User: What is the target?

Expert: It is a DUF6455 domain-containing protein from Roseibium, possibly just one domain of it.

Target sequence: MGWIDRMNERAALMGRMLETIDAMDPEQQGHSLARGLRTASGNCMNCKNAEACARWLDEHPEGTGMAPEICLNRTLFASWKKN

User: Where does this nanobody sit on it?

Starting sequence: QVQLVESGGGSVQAGGSLRLSCAASGNISRINTFGWFRQAPGKEREGVAALIVYFGIAYYADSVKGRFTVSLDNAKNTVYLQMNSLKPEDTALYYCAALEYTPRRGRGLRDSIGYWGQGTQVTVSA

Predicted starting complex, target first:
Amino acid sequence: MGWIDRMNERAALMGRMLETIDAMDPEQQGHSLARGLRTASGNCMNCKNAEACARWLDEHPEGTGMAPEICLNRTLFASWKKN
Amino acid sequence: QVQLVESGGGSVQAGGSLRLSCAASGNISRINTFGWFRQAPGKEREGVAALIVYFGIAYYADSVKGRFTVSLDNAKNTVYLQMNSLKPEDTALYYCAALEYTPRRGRGLRDSIGYWGQGTQVTVSA
């Protein structure tokens, strides 16, 4: 089970983060986005702050403009936001 | 209440290919990850491949990377495992799994809930 269960948790947190900060632009398609998603997923897989991330997400149910400072993907996700 | 039914197992010679199927039914809207696992005789069950549904990103155990490919047909709710360049070491009972994720709270639910198929046998002869 181990690594797949961990991956399941981290993917869910990543999805919640993107929705919370309104960073996922469905009009961004193609090679650049696919590479970015794999990079972001890798960062979440290696993140040591998953518990704090989950708590932060629970505290922002209405959304906010930016990921917390503890998020390894803070800058990357900001680059995905629509102007 | 998710049901998973595997198929596509069988016997094949080393170097051959097989495609396993996992048909998912029931309330699948909360499934975050589909996984393939295997258990060889005398060994513990191990994760082989995982597909994150939301992002369409796949991950693989090092032992199968480059040889196995996991995919999902959303219209059929069917997960596939394409296995190429098969080796005798790949002989195992292969399981499909579906994992939910319940969002974590400070003191809330944290566990993934797993649903499992019955398994399909893959046998690779030298």

Expert: Its CDR loops and nearby framework meet a helical surface that includes target Met7, Asn8 and Leu37. Numbering is sequential along each chain. All structures and binding effects here are computed, not measured.

User: How would you classify the Thr33Val, Ile57Val, Gly106Leu mutant?

Expert: Neutral, by prediction. In CDR1, Val33 gives up threonine's hydrogen bond to target Asn8 but rests against Asn8 and Met7. In CDR2, Val57 keeps target Arg38 and trades Leu37 for Ser41, while Leu106 in CDR3 finds no lasting partner. The parent sequence, the best so far, stays.

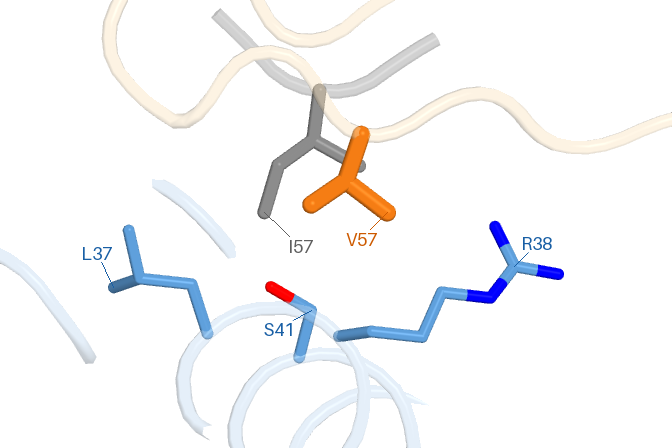
Ile57Val beside target Leu37, Arg38 and Ser41, with the old side chain gray, the new one orange and target residues blue. Dashes in these pictures mark polar contacts in a single prediction; the description keeps to bonds found in a majority of the models.

User: What's the binding outcome of Ile52Lys, Tyr59Val and Arg104Lys?

Expert: A large predicted reduction, with no reliable placement. In the parent, CDR2's Ile52 contacts target Met7 and Ala11, and Tyr59 covers target Trp3 and Met7 while hydrogen-bonding to Ser41. Adding charge and removing the ring plausibly spoil this greasy patch. Arg104 in CDR3 was only peripheral.

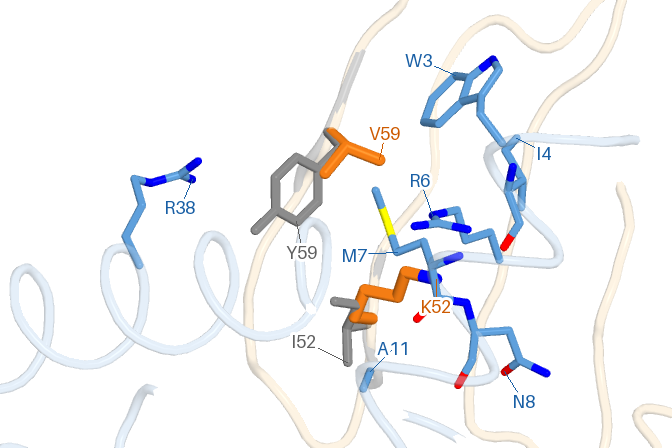
Tyr59Val and Ile52Lys overlaid on the parent's pose, near target Trp3, Met7 and Ala11.

User: What's the effect of Asn32Val with Thr33Tyr?

Expert: Negative, in the model. Both CDR1 residues lose their hydrogen bonds to target Asn8, and the nanobody sits differently. Val32 now meets target Leu37, Arg38 and Ser41, and Tyr33 meets Met7 and Ser41. The new contacts apparently fail to compensate.

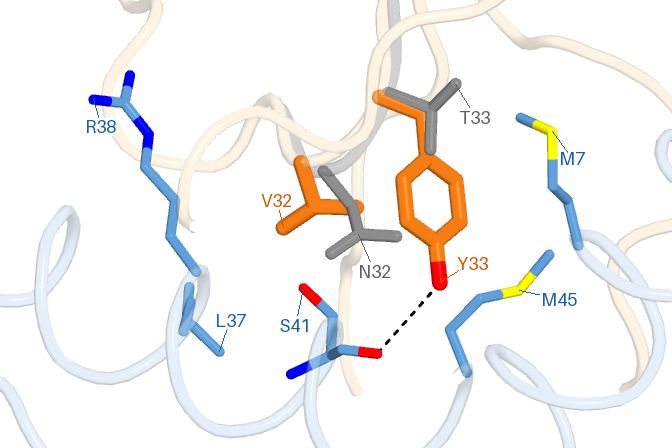
Asn32Val and Thr33Tyr near target Met7, Leu37 and Ser41, with the parent overlaid on the new pose.

User: Does Ile52Pro make the binder stickier?

Expert: No, it is predicted to be less sticky. Proline still touches target Met7 and Ala11, so the contacts don't explain the loss. Its ring may distort the CDR2 backbone.

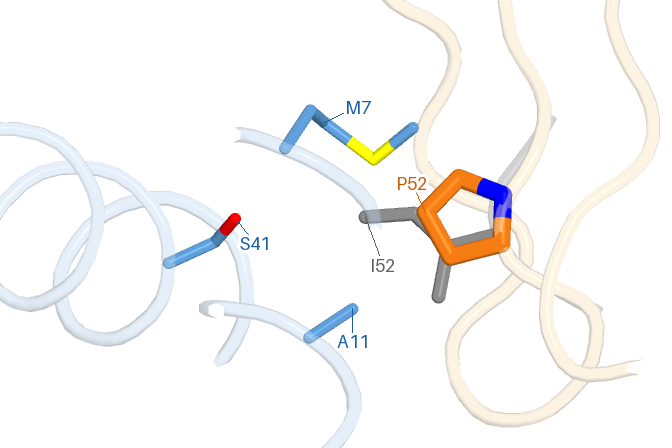
Ile52Pro beside target Met7, Ala11 and Ser41.

User: Is Thr33Tyr with Arg110Asn harmful or helpful?

Expert: Very harmful, the prediction suggests, and no trustworthy pose emerges. Arg110 in CDR3 had no stable partner, whereas Thr33 hydrogen-bonded to target Asn8. Tyrosine may be too bulky there, though it is never tested alone.

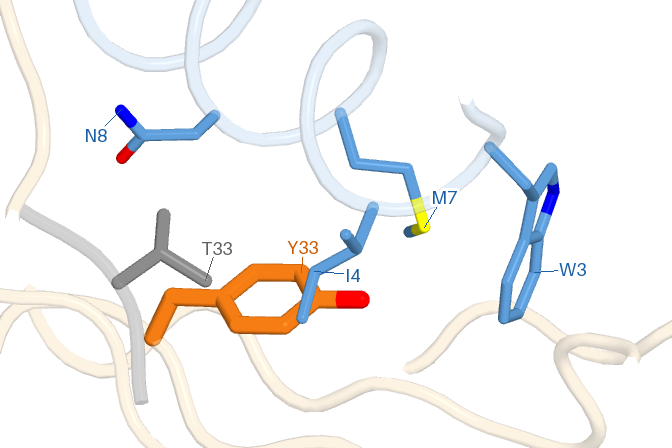
Thr33Tyr near target Ile4, Met7 and Asn8.

User: Would Asn32Tyr, Tyr54Trp and Ser112Ala disrupt binding?

Expert: Yes, predicted binding is badly disrupted, leaving the pose uncertain. Asn32 and CDR3's Ser112 both hydrogen-bonded to target Asn8, which alanine's side chain cannot do and tyrosine may be too long to do. Tyr54 in CDR2 had no regular contact to lose.

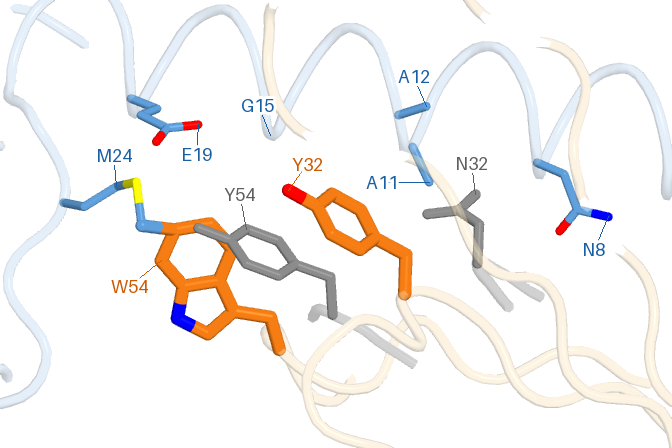
Asn32Tyr and Tyr54Trp near target Asn8, Ala12 and Met24.

User: How would you classify Ala58Pro with Gly106Arg?

Expert: Neutral, as computed. Ala58 in CDR2 only grazed target Arg38, and Gly106 grazed target Asp58. Neither replacement holds a contact, so little seems to be at stake. The parent sequence stands.

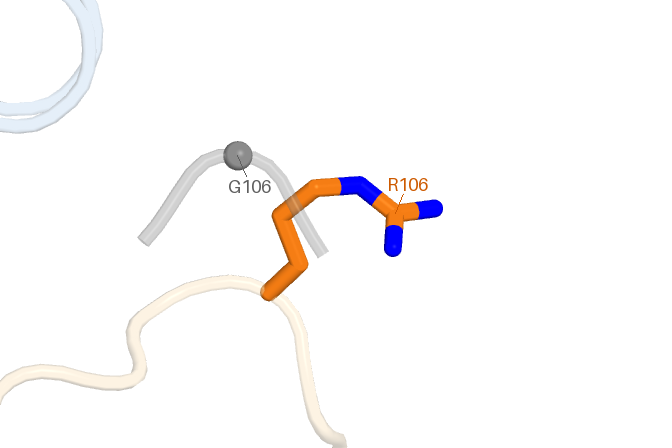
Gly106Arg with the parent overlaid on the new pose, and no target residue close enough to draw.

User: What comes of Thr33Gln, Tyr54His and Phe55Leu?

Expert: A large reduction in predicted binding, with no settled pose. Phe55 in CDR2 lay against target Ala11, Met14, Leu18 and Leu37, a hydrophobic patch that leucine may fill poorly. Glutamine could also crowd target Asn8, so the blame cannot be assigned.

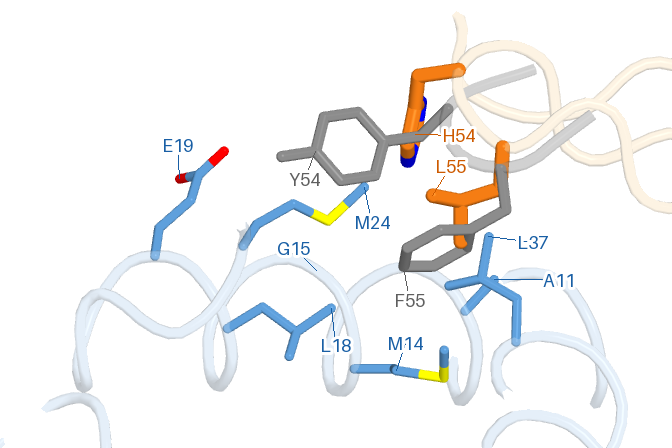
Phe55Leu and Tyr54His overlaid on the parent's pose, near target Met14, Leu18 and Leu37.

User: What's the effect of Thr33Val with Tyr101Asn?

Expert: Positive, by prediction, and this becomes the parent sequence. Val33 again trades a hydrogen bond for nonpolar contact with target Met7. In CDR3, Asn101 only brushes target Ala12, where tyrosine lay snugly, and binder Phe55 loses target Ala11. Val33 also appeared in a neutral mutant, so neither substitution earns sole credit.

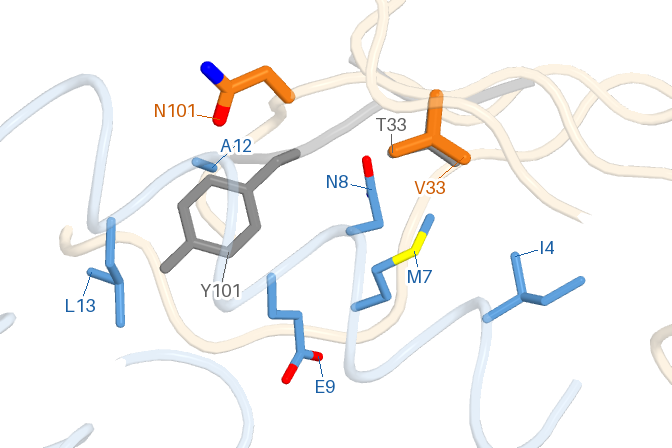
Thr33Val and Tyr101Asn near target Met7, Asn8 and Ala12.

User: Does Asn32Lys make it stickier?

Expert: No, far less sticky in the model, which cannot place it reliably. Asn32 hydrogen-bonded to the side chain and backbone of target Asn8. This lone substitution suggests that a short amide fits where a long, charged side chain does not.

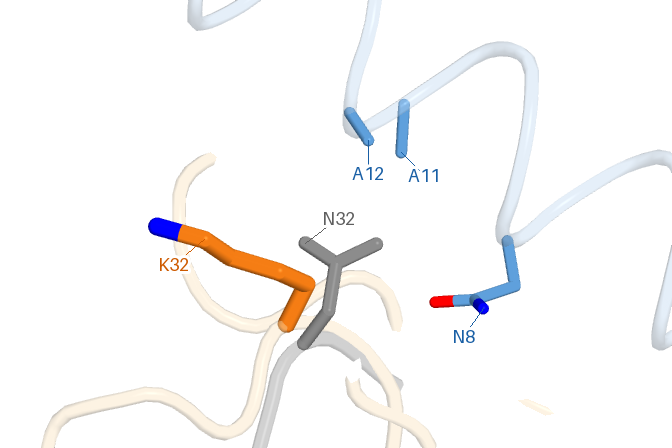
Asn32Lys beside target Asn8, Ala11 and Ala12.

User: Are Leu51Ile, Leu109Tyr and Ser112Gln harmful or helpful together?

Expert: Helpful, according to the prediction, and all carry forward. Position 51 in CDR2 skims target Met7 either way. In CDR3, Tyr109 abandons leucine's contacts with target Ala50, Glu51 and Ala54 and just reaches Glu9. Gln112 keeps serine's hydrogen bond to target Asn8 but not to Asp5. The gain may be indirect: binder Tyr59 adds a bond to target Gly42's backbone, and Leu99 reaches target Asp5.

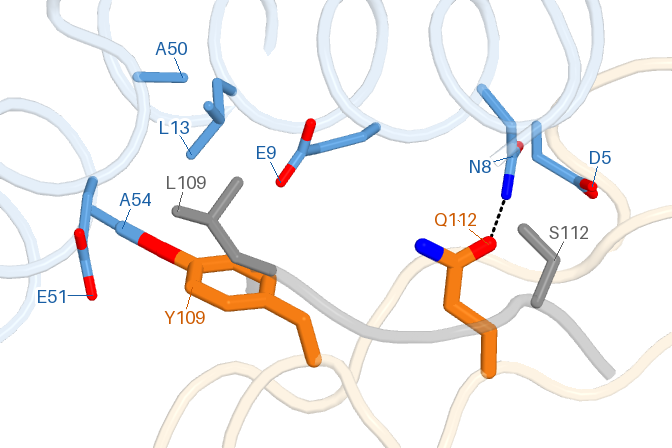
Leu109Tyr and Ser112Gln near target Asp5, Asn8, Glu9 and Glu51.

User: Would Val53Pro, Glu100Gly and Tyr109Leu disrupt binding?

Expert: No, they enhance predicted binding, giving a new parent sequence. The restored Leu109 nestles among target Glu9, Leu13, Ala50, Glu51 and Ala54, and neighboring Gly108 gains a backbone hydrogen bond to target Asp58. Gly100 retains glutamate's backbone bond to target Asn8, while Pro53 in CDR2 stays off the target. CDR3 may be seated better, although Asn32 loses its bond to target Asn8's backbone and Arg110 nears the like-charged target Arg16.

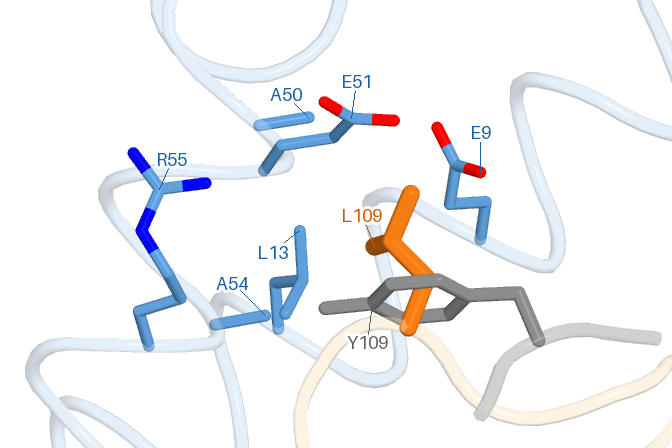
Tyr109Leu among target Glu9, Leu13, Ala50, Glu51 and Ala54.

User: How would you classify Gly100Glu with Arg107Pro?

Expert: Affinity-reducing, as modelled. Position 100 keeps its backbone bond to target Asn8, but Pro107 skims target Glu9 and Glu51, where arginine skimmed Asp58. Gly108 loses its bond to target Asp58, and Leu109 loses target Glu9 and Leu13. Either substitution could be reshaping the loop.

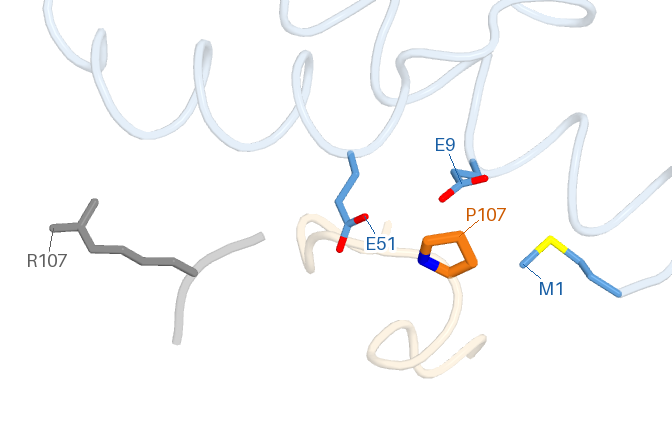
Arg107Pro near target Glu9 and Glu51, with the parent overlaid on the new pose.

User: What's the binding outcome of Ala50Tyr, Tyr59Asn and Leu109Met?

Expert: A steep predicted reduction, without a dependable pose. Binder Ala50 in CDR2 sat against target Ile4 and Met7, where tyrosine may not fit. Asn59 lacks the ring that covered target Trp3, Met7 and Met45, and Met109 replaces a well-seated leucine. Any of these could contribute.

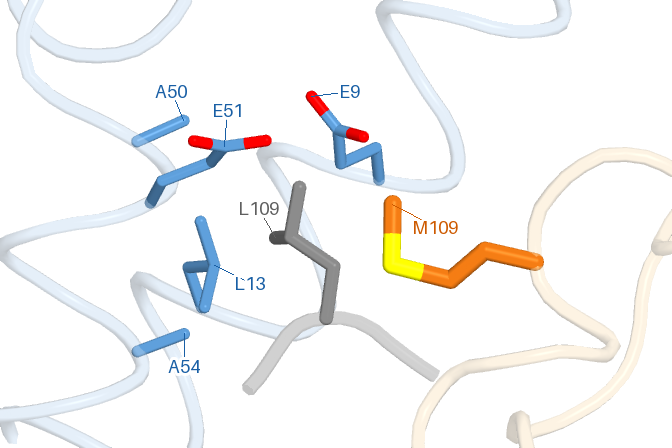
Leu109Met overlaid on the parent's pose, near target Leu13, Ala50 and Ala54.

User: What's the effect of Ile51Leu with Ile57Val?

Expert: Neutral, by prediction, so the parent sequence stays. Position 51 still grazes target Met7, and Val57 keeps target Ser41 but loses Leu37. Tyr59 drops its hydrogen bond to target Ser41, perhaps offset by Phe55 regaining target Ala11 and Arg107 forming a salt bridge with target Glu59.

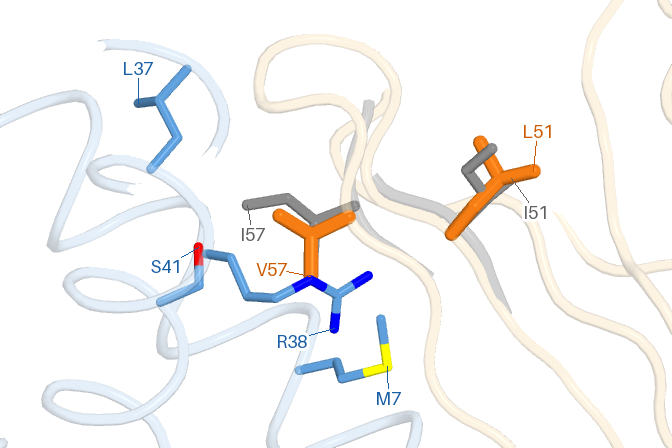
Ile57Val and Ile51Leu near target Met7, Leu37 and Ser41.

User: Does Tyr54Lys make it stickier?

Expert: Yes, it is predicted to be stickier, and it carries forward. Tyrosine brushed target Met24 and lysine brushes target Gly15, which hardly explains the gain. A flexible, polar side chain may simply suit this edge.

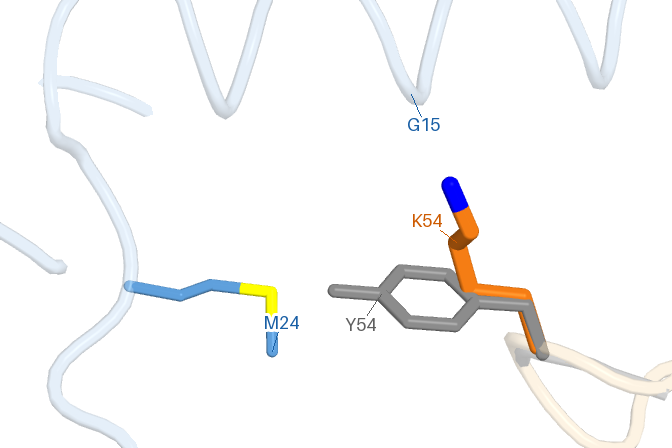
Tyr54Lys near target Gly15 and Met24.

User: Is Gly108Met harmful or helpful?

Expert: Harmful, the model suggests. The backbone bond to target Asp58 disappears, and methionine only grazes target Glu51. Leu109 loses target Ala50 and Glu51, and Gln112 loses a hydrogen bond it had regained to target Asp5. The loop probably depends on glycine's small size or flexibility.

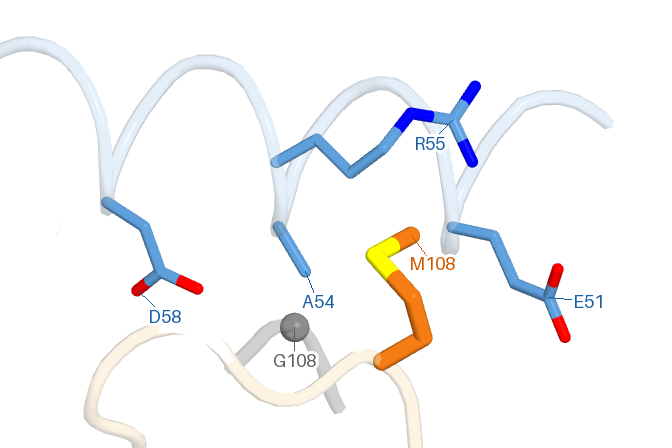
Gly108Met near target Glu51, Ala54 and Asp58.

User: Which design comes out best?

Expert: The Tyr54Lys mutant, with far better predicted binding than the start and a confidently modelled interface. It also carries Thr33Val, Leu51Ile, Val53Pro, Glu100Gly, Tyr101Asn and Ser112Gln.

Final sequence: QVQLVESGGGSVQAGGSLRLSCAASGNISRINVFGWFRQAPGKEREGVAAIIPKFGIAYYADSVKGRFTVSLDNAKNTVYLQMNSLKPEDTALYYCAALGNTPRRGRGLRDQIGYWGQGTQVTVSA

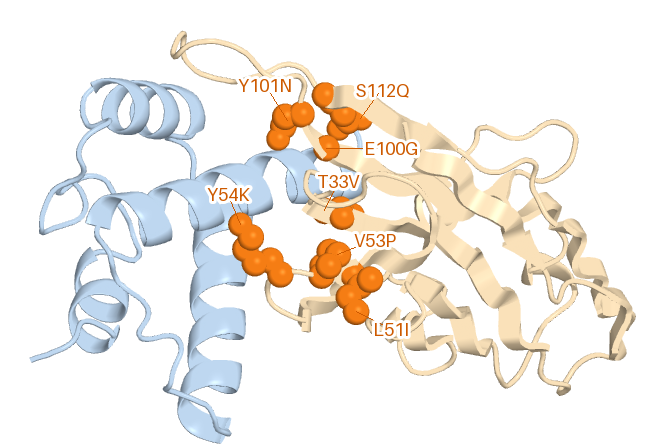
The final complex, with the target pale blue, the binder pale orange and side chains that differ from the start as orange spheres.

User: So what does this target want from a binder?

Expert: The predictions favor hydrogen bonds around target Asn8, supplied by Asn32, Gln112 and the backbone of position 100. They favor nonpolar cover for target Ile4 and Met7, shared among Val33, Ala50, Ile52 and Leu99. Aromatic rings suit position 55, against target Met14, Leu18 and Leu37, and position 59, against target Trp3 and Met45, where tyrosine also hydrogen-bonds. In CDR3, Gly108 bonds to target Asp58 and Leu109 fits beside target Leu13 and Ala54. Lysine is favored at the peripheral position 54.

Single substitutions argue against lysine at 32, proline at 52 and methionine at 108. Combined ones caution, less firmly, against bulk at 33 or 50, charge at 52, proline at 107 and removing the rings at 55 or 59.